The target is the minor capsid protein; the sequence used may be only one domain of it.

Target sequence: MIDKRMLTDSVTIKKPVGEDDWGKEAYSEPLLLSPCKFDRSFSHSGSGNHRSESNSSTVIVYHKYCPVKLDKSFVGGVVEEDGVSYVVKNIIPQYHPLTSRLLAYEIEVI

Starting binder, an 84-residue minibinder: QKTIVDKFAELIEKGGFDTKSDFEELKKEWEELSEEWIKNDIPAKEAMEIFTMYEVMEDAIKSGKYKEYWRFFRRFFRERREDQ

This is the structural model for those sequences.
Amino acid sequence: MIDKRMLTDSVTIKKPVGEDDWGKEAYSEPLLLSPCKFDRSFSHSGSGNHRSESNSSTVIVYHKYCPVKLDKSFVGGVVEEDGVSYVVKNIIPQYHPLTSRLLAYEIEVI
Amino acid sequence: QKTIVDKFAELIEKGGFDTKSDFEELKKEWEELSEEWIKNDIPAKEAMEIFTMYEVMEDAIKSGKYKEYWRFFRRFFRERREDQ
Repeated sequence: MIDKRMLTDSVTIKKPVGEDDWGKEAYSEPLLLSPCKFDRSFSHSGSGNHRSESNSSTVIVYHKYCPVKLDKSFVGGVVEEDGVSYVVKNIIPQYHPLTSRLLAYEIEVI
Repeated sequence: QKTIVDKFAELIEKGGFDTKSDFEELKKEWEELSEEWIKNDIPAKEAMEIFTMYEVMEDAIKSGKYKEYWRFFRRFFRERREDQ
């Protein structure tokens, strides 16, 4: 199927579950998100020291190929790819426009 | 790109967006367009649009509800063109 070929990436996601014994943020067991599409978009880096709140990257997880359940409890969690960690900013479900069937999750990370 | 929008407008003008053949032709054109976008490592937003359109076209073919699905396509492509 043609849309499956767009899914060349693999990441893990874990949600925050409080603090460990040392007061550090603790996380759930990693959940594999594979296959997915990871679009590493970056804001324009201006020489004027402009900080953009919109420099997030995006992970798309299609339910048909990676049938995981995500929700807002993952916000503040961690997405990891190849040893690089990103903070989960938002989880946005995407629904079929006519049947309301869940199609995908859009995961905003920074 | 514009070819899929032009073909969709052509199908809308027919007024009878209700045959399996119409949707199978549109699906074929969408597949060819998607091949070009995949080769160019498209942004995630555009990848989502491609996936959504593919699922909607397959659902139209499987369900036979072509008129309902044409109304969605008509609105979707009109809105996308107006973003230009």

Nothing here was measured: the complexes are modelled, and each verdict on binding is computed from those models.

## Trial 1: Glu55 and Asp59

Entry for Glu55→Gln with Asp59→Arg; relative to the baseline, here the starting design, predicted binding deteriorates. Both binder residues sit on helix 3. In the baseline each forms a salt bridge with the target's Arg101; Glu55 also packs against Leu103, and Asp59 hydrogen-bonds to His96. The model offers no trustworthy placement for the new side chains, so their contacts can't be read. A likely reason is charge: glutamine is neutral and arginine is positive, so neither can pair with Arg101. The baseline stays as it was.

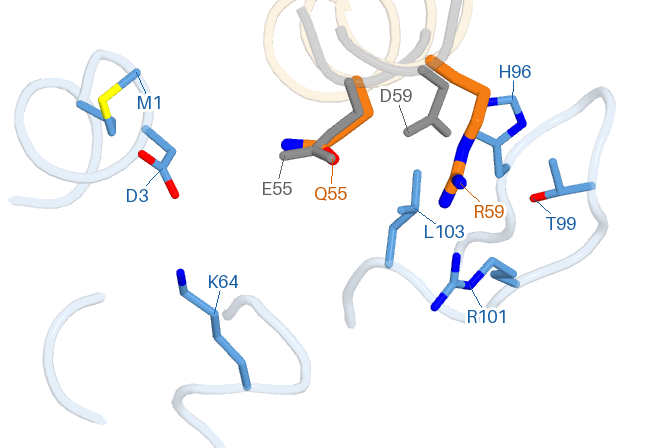
Close-up of Glu55→Gln and Asp59→Arg, with the old side chains gray, the new ones orange and target residues, including His96, Arg101 and Leu103, blue. These views use one predicted model apiece and draw its polar contacts as dashes; the text follows the consensus of the predictions, so the two can differ.

## Trial 2: Ile50 and Phe51

Model output for Ile50→His with Phe51→Ile: improved predicted binding to the target. Both positions are on helix 3. His50 keeps the contact with the target's Met6 that Ile50 had. Phe51 lay against Asp3 and Met6, whereas Ile51 packs on Tyr62. Nearby, binder Tyr54 gains a hydrogen bond to the backbone of Met1, while Ser34 loses Ile2 and Glu35 ends up close to Asp3, which has the same charge. Perhaps the smaller isoleucine fits beside Tyr62 more easily than a bulky ring, though the two replacements can't be separated. Both are carried forward.

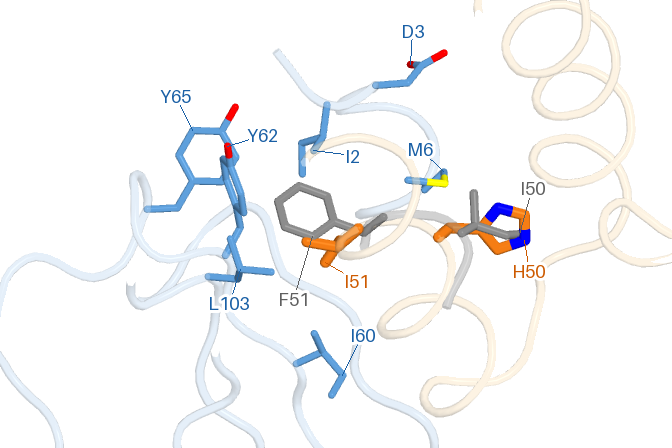
Close-up of Ile50→His and Phe51→Ile near target residues Met6, Tyr62 and Leu103.

## Trial 3: Ile38 and Asp41

The Ile38→Ala and Asp41→Pro change is roughly neutral for predicted binding. Ile38, on helix 2, packs on the target's Arg5 and Met6; the smaller alanine keeps only Arg5. Asp41, in the loop before helix 3, has a salt bridge with Lys37, which proline, having no charge, reduces to a glancing touch. New contacts from binder Ser34 to Asp3 and from Glu35 along Arg5 may offset these losses. Neither replacement is kept.

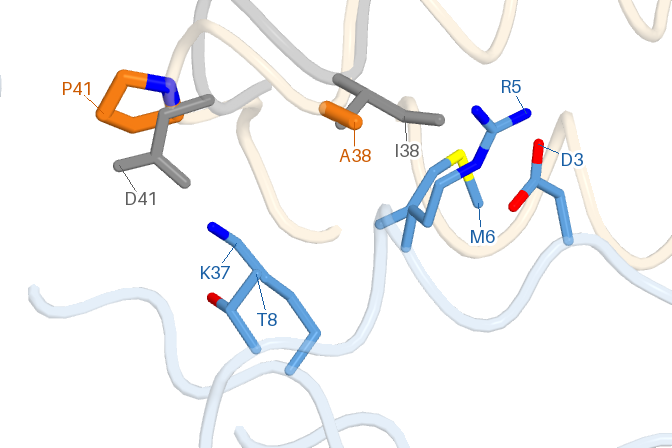
Close-up of Ile38→Ala and Asp41→Pro near target residues Arg5, Met6 and Lys37.

## Trial 4: Glu35, Ile42 and Asp59

Entry for Glu35→Thr, Ile42→Val and Asp59→Leu; relative to the baseline, predicted binding deteriorates. On helix 2, Glu35 has a salt bridge with the target's Arg5, despite its uneasy closeness to Asp3. Loop residue Ile42 hydrogen-bonds to Lys37 through its own backbone, and Asp59 engages His96 and Arg101 as before. The new side chains have no reliable modelled position. Losing two acidic side chains that face arginines is a plausible cause, but the trial can't say which replacement matters most. The baseline is unchanged.

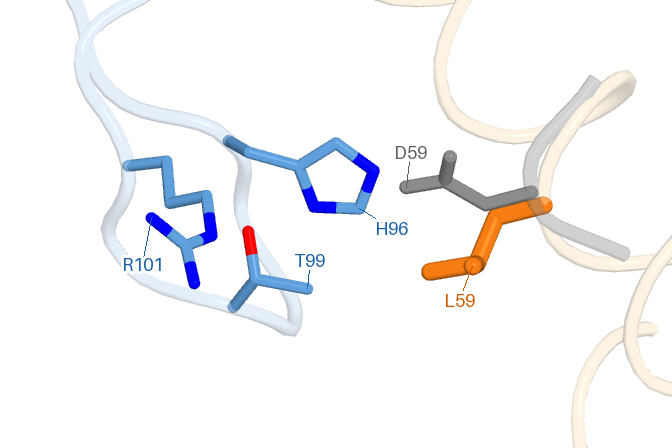
Close-up of Asp59→Leu near target residues His96, Thr99 and Arg101.

## Trial 5: Ile38, Ala44 and Phe72

Model output for Ile38→Leu, Ala44→Ile and Phe72→Leu: impaired predicted binding to the target. Ile38 packs on the target's Arg5 and Met6. Ala44, on helix 3, lies against Asp39, Thr58 and Ile60, and its backbone hydrogen-bonds to Asp39. Phe72, on helix 4, covers Pro97 and Leu98. No dependable pose shows what replaces these contacts. One possibility is crowding at position 44, where isoleucine is much larger than alanine. All three replacements are dropped.

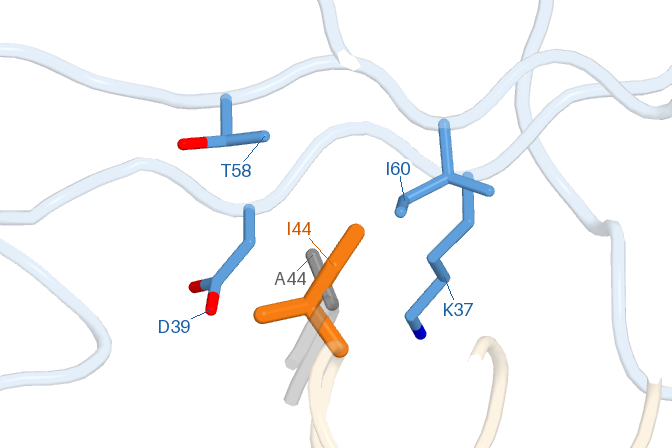
Close-up of Ala44→Ile near target residues Asp39, Thr58 and Ile60.

## Trial 6: Ala47, Thr52 and Phe72

The Ala47→Leu, Thr52→Lys and Phe72→Arg change helps predicted binding. On helix 3, Ala47 touches only the target's Lys37, while Leu47 also reaches Met6 and Ile60. Thr52 packs on Pro97 and Leu103; Lys52 keeps Pro97, gives up Leu103, and both packs on and hydrogen-bonds to Gln94. On helix 4, Arg72 gives up Pro97 but stays on Leu98 and hydrogen-bonds to its backbone. Elsewhere, binder Glu55 gains a hydrogen bond to the backbone of Met1, and Ile42 loses its backbone bond to Lys37. Leucine's larger greasy surface probably contributes, but the credit is shared. All three replacements join the baseline.

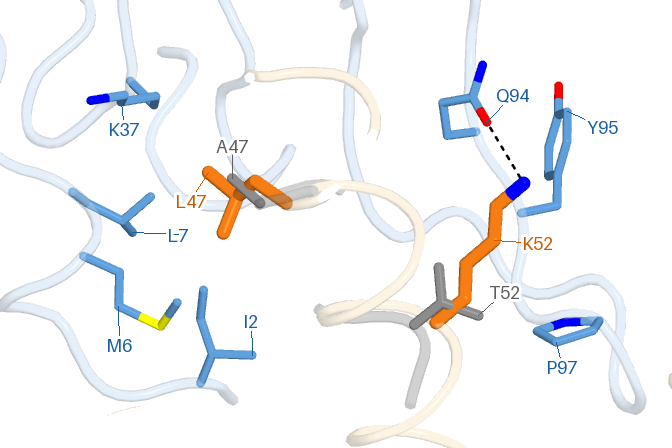
Close-up of Ala47→Leu and Thr52→Lys near target residues Met6, Lys37, Gln94 and Pro97.

## Trial 7: Ile51, Tyr54 and Glu55

Entry for Ile51→Phe, Tyr54→Val and Glu55→Trp; relative to the baseline, predicted binding deteriorates sharply. Phe51 adds the target's Leu7 and Leu103 to the Ile2 and Tyr62 contacts of Ile51. Val54 keeps Met1 but loses Ile2. Trp55 packs widely, on Tyr62, His63, His96, Arg101 and Leu103, yet the salt bridge with Arg101 and the hydrogen bonds to Tyr62 and the Met1 backbone are gone. So more packing does not mean better predicted binding; the missing negative charge opposite Arg101 may be part of the cost. The baseline stands.

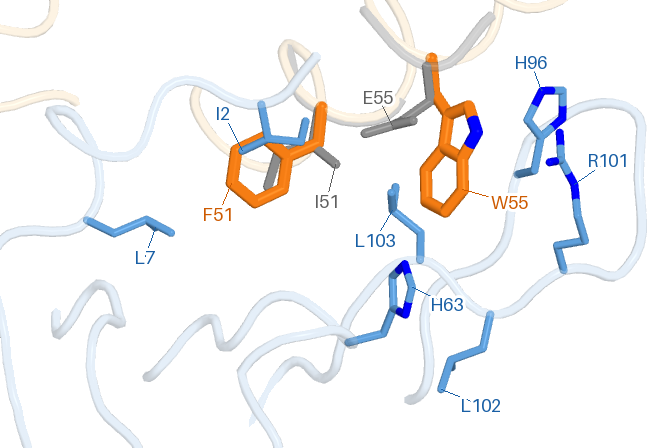
Close-up of Ile51→Phe and Glu55→Trp near target residues Leu7, His96, Arg101 and Leu103.

## Trial 8: Lys45 and Asp59

Model output for Lys45→Tyr with Asp59→Asn: impaired predicted binding to the target. Position 45, on helix 3, has no steady target contact with either side chain. Asn59 keeps the hydrogen bond to the target's His96 but, being neutral, loses the salt bridge with Arg101, which is the likeliest reason on view. Other contacts slip too: binder Trp37 leaves Met6, Val56 leaves His96, and Glu55 loses the Met1 backbone. Neither replacement is kept.

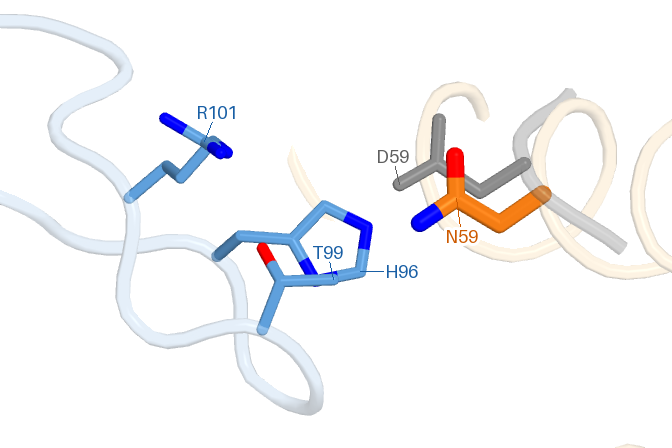
Close-up of Asp59→Asn near target residues His96, Thr99 and Arg101.

## Trial 9: Lys45 and Phe76

The Lys45→Pro and Phe76→Leu change hurts predicted binding badly. Lys45 makes no steady contact, while Phe76, on helix 4, packs on the target's Pro97. The modelled pose is too uncertain to show what follows. Proline commonly disrupts helices, and position 45 lies in helix 3, which carries much of the interface, so damage to the binder's own shape is a reasonable suspicion. The baseline remains.

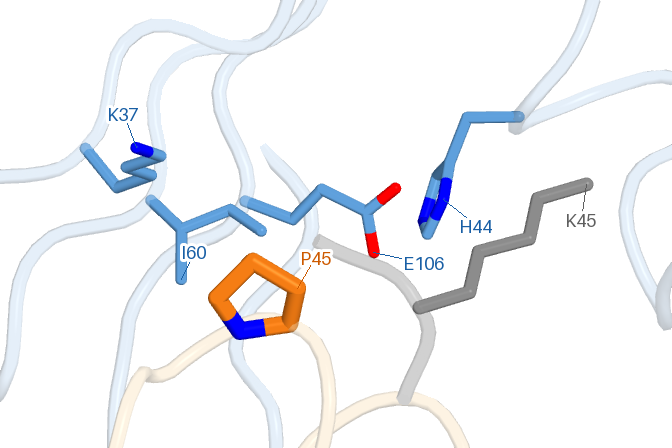
Close-up of Lys45→Pro, with target residues Lys37, His44, Ile60 and Glu106 drawn.

## Trial 10: Asp41, His50 and Glu58

Entry for Asp41→Ile, His50→Thr and Glu58→Asp; relative to the baseline, predicted binding deteriorates. Ile41 loses the salt bridge with the target's Lys37. His50 only grazes Ile2, and Thr50 only grazes Met6. On helix 3, Glu58 hydrogen-bonds to the backbone of Met1; Asp58 has the same charge but makes no steady contact, perhaps because its side chain is shorter. The replacements are discarded together, their separate effects unknown.

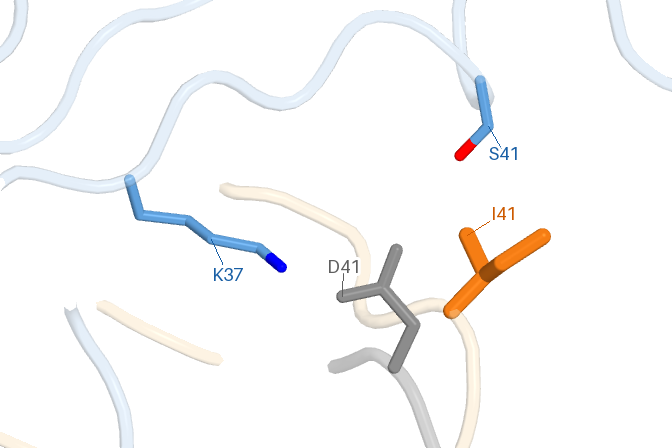
Close-up of Asp41→Ile near target residues Lys37 and Ser41.

## Trial 11: Ile42, Leu47 and Glu58

Model output for Ile42→Val, Leu47→Gln and Glu58→Arg: impaired predicted binding to the target. Ile42 now packs on the target's Met6, and Val42 merely brushes Lys37. Gln47 holds on to Met6 but loses Lys37 and Ile60. Arg58 gives up the bond to the Met1 backbone and sits near Arg101, where two positive charges should repel, a likely part of the penalty. Binder residues Ala44, Tyr54 and Glu55 each lose a contact as well. Nothing is carried forward.

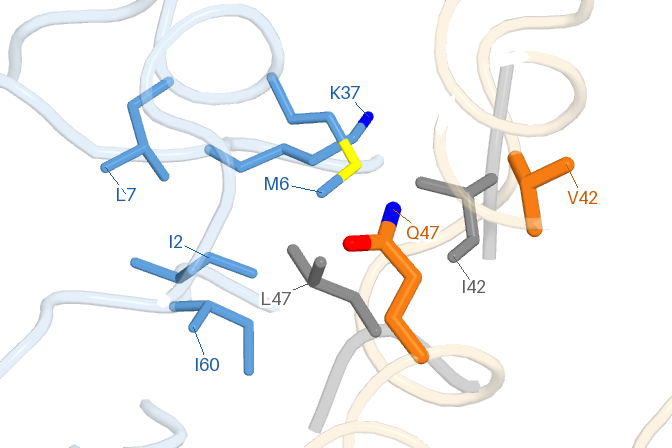
Close-up of Ile42→Val and Leu47→Gln near target residues Met6, Lys37 and Ile60.

## Trial 12: Asp41, Ile51 and Lys52

The Asp41→Tyr, Ile51→Tyr and Lys52→Asn change hurts predicted binding severely. At stake are Asp41's salt bridge with the target's Lys37, Ile51's packing on Ile2 and Tyr62, and Lys52's contacts with Gln94 and Pro97. The model can't place the replacements with confidence. Tyrosine's bulk at position 51 may be a problem, as phenylalanine's may have been in trial 7, but neither trial isolates it. The baseline is kept.

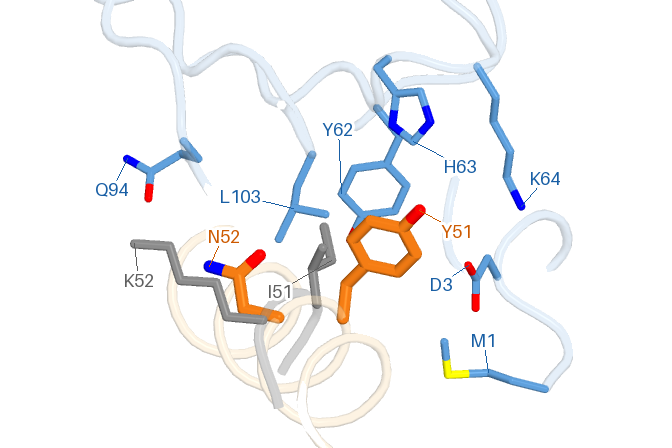
Close-up of Ile51→Tyr and Lys52→Asn near target residues Tyr62, Gln94 and Leu103.

## Trial 13: Glu31, Ile42 and Met48

Entry for Glu31→Asn, Ile42→Phe and Met48→Ile; relative to the baseline, predicted binding improves greatly. Position 31, on helix 2, has no steady contact before or after. Phe42 packs on the target's Lys37 instead of Met6. On helix 3, Ile48 keeps Ile60 and Gln94 but loses Ala104, and binder Glu55 loses its bond to the Met1 backbone. An aromatic ring can sit favorably against a lysine, which may help at position 42. Still, the contacts don't grow in number, so they don't explain so large a gain. All three replacements enter the baseline.

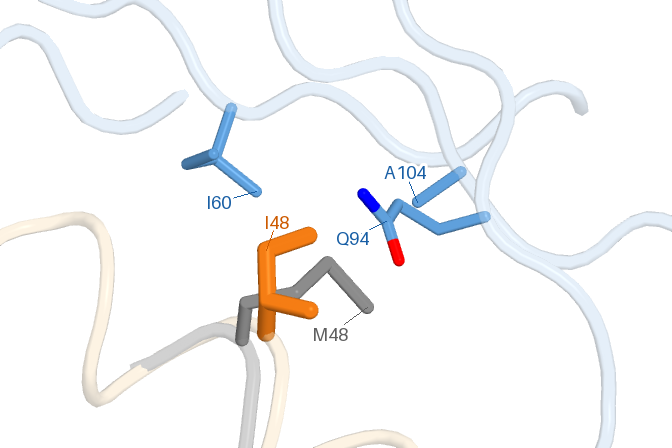
Close-up of Met48→Ile near target residues Ile60, Gln94 and Ala104.

## Trial 14: Ile12, Trp37 and Ile38

Model output for Ile12→Val, Trp37→Tyr and Ile38→Ala: strongly impaired predicted binding to the target. Position 12, on helix 1, never touches the target steadily. On helix 2, Tyr37 packs on the target's Met6 more firmly than Trp37 did, while Ala38 loses Met6 and keeps Arg5. Packing of Lys52 on Gln94 and of Val56 on His96 also disappears. These modest losses don't account for the size of the drop, particularly as Ile38→Ala was part of a neutral pair in trial 3. The baseline stays.

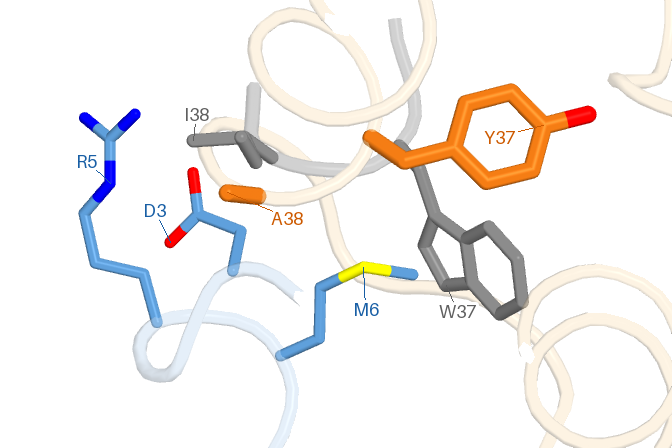
Close-up of Trp37→Tyr and Ile38→Ala near target residues Asp3, Arg5 and Met6.

## Trial 15: Ile4, Glu36 and Tyr66

The Ile4→Leu, Glu36→Lys and Tyr66→Phe change hurts predicted binding severely. None of these positions, on helices 1, 2 and 4, steadily touches the target with either side chain. The only contact lost is that of binder Trp30 with the target's Ile2, which can't explain the result. An effect on the binder's own fold is possible, but the contacts don't show one. The replacements are dropped.

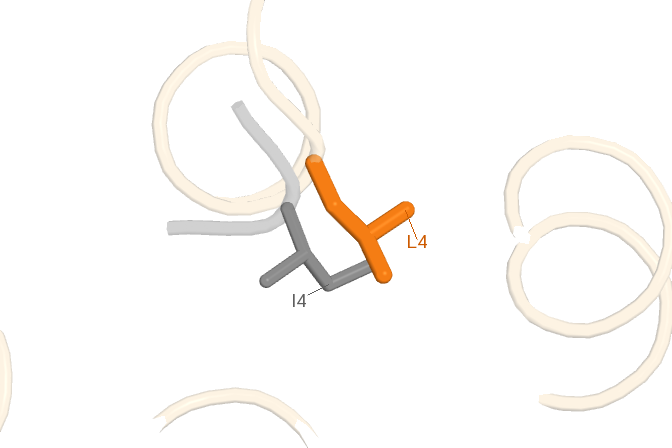
Close-up of Ile4→Leu, the old binder laid onto the new pose, with no target residue close enough to be drawn.

## Trial 16: Ile38, Ile61 and Phe77

Entry for Ile38→Ala, Ile61→Leu and Phe77→Tyr; relative to the baseline, predicted binding deteriorates sharply. This time Ala38 keeps both the target's Arg5 and Met6. Positions 61 and 77, on helices 3 and 4, make no steady contact before or after. Lys52 again loses its packing on Gln94, and Val56 its packing on His96. The contacts leave the size of the fall unexplained. The baseline is unchanged.

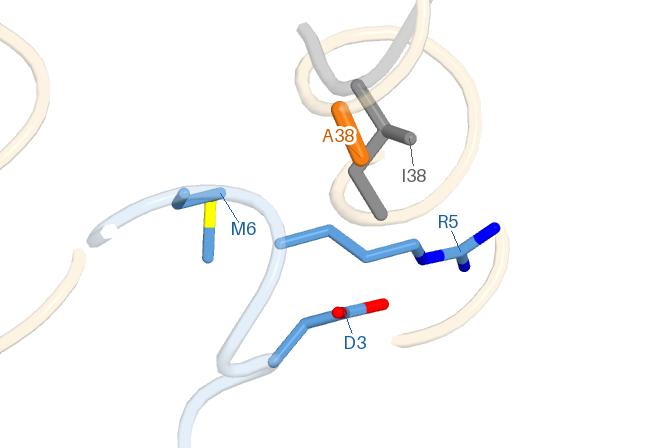
Close-up of Ile38→Ala near target residues Asp3, Arg5 and Met6.

## Trial 17: Phe42, Leu47 and Glu55

Model output for Phe42→Tyr, Leu47→Ser and Glu55→Asp: strongly impaired predicted binding to the target. Phe42 packs on the target's Lys37; Leu47 on Ile2, Lys37 and Ile60; Glu55 packs on Leu103 and pairs with Arg101. No clear pose emerges for the replacements. Serine is small and polar, so it probably can't replace leucine's greasy contacts, though the other two changes may matter as well. None is adopted.

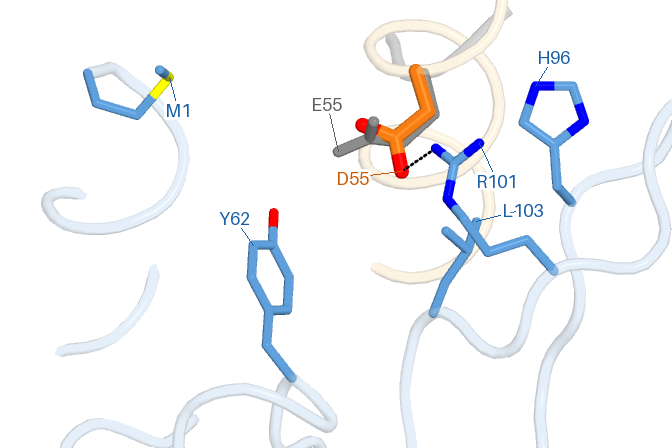
Close-up of Glu55→Asp near target residues Tyr62, Arg101 and Leu103.

## What this target wants from a binder

The best design overall is the one from trial 13, predicted to bind far better than the start.

Final binder: QKTIVDKFAELIEKGGFDTKSDFEELKKEWNELSEEWIKNDFPAKELIEHIKMYEVMEDAIKSGKYKEYWRRFRRFFRERREDQ

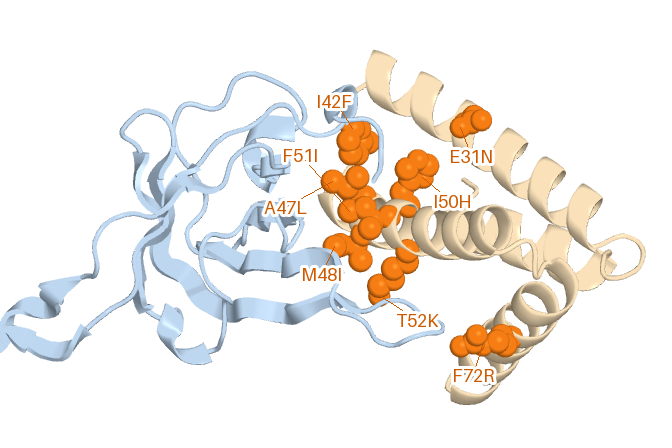
The whole final complex, with the target pale blue, the binder pale orange and the side chains that differ from the start shown as orange spheres.

The predictions favor a helix 3 that is greasy on one stretch and acidic on another. Positions 47, 48 and 51 face the target's Ile2, Ile60 and Tyr62, and suit medium-sized aliphatic side chains: leucine at 47, isoleucine at 48 and 51. Polar side chains at 47 and large aromatics at 51 appear only in losing trials, always with other replacements. Small Ala44 fits against Asp39, Thr58 and Ile60; its one larger substitute also lost in company.

Near the target's Arg101, keep acids at 55 and 59. Every substitute tried there came with worse predicted binding, even aspartate at 55, so length may matter as well as charge. Glu58 is best left alone, Glu35 suits Arg5, and Lys52 suits Gln94 and Pro97. On helix 4, Arg72 and Phe76 cover Leu98 and Pro97.

The loop is less clear. Phenylalanine at 42 arrived with the largest gain, but shared it. Asp41's salt bridge with Lys37 seems dispensable in one trial, and Ile38→Ala ranges from neutral to very poor depending on its companions.

Avoid proline within helix 3, positive charge near Arg101, and the assumption that more contacts mean tighter predicted binding. Be cautious, too, with positions that never touch the target: changing several at once came with a severe predicted loss that the interface can't explain.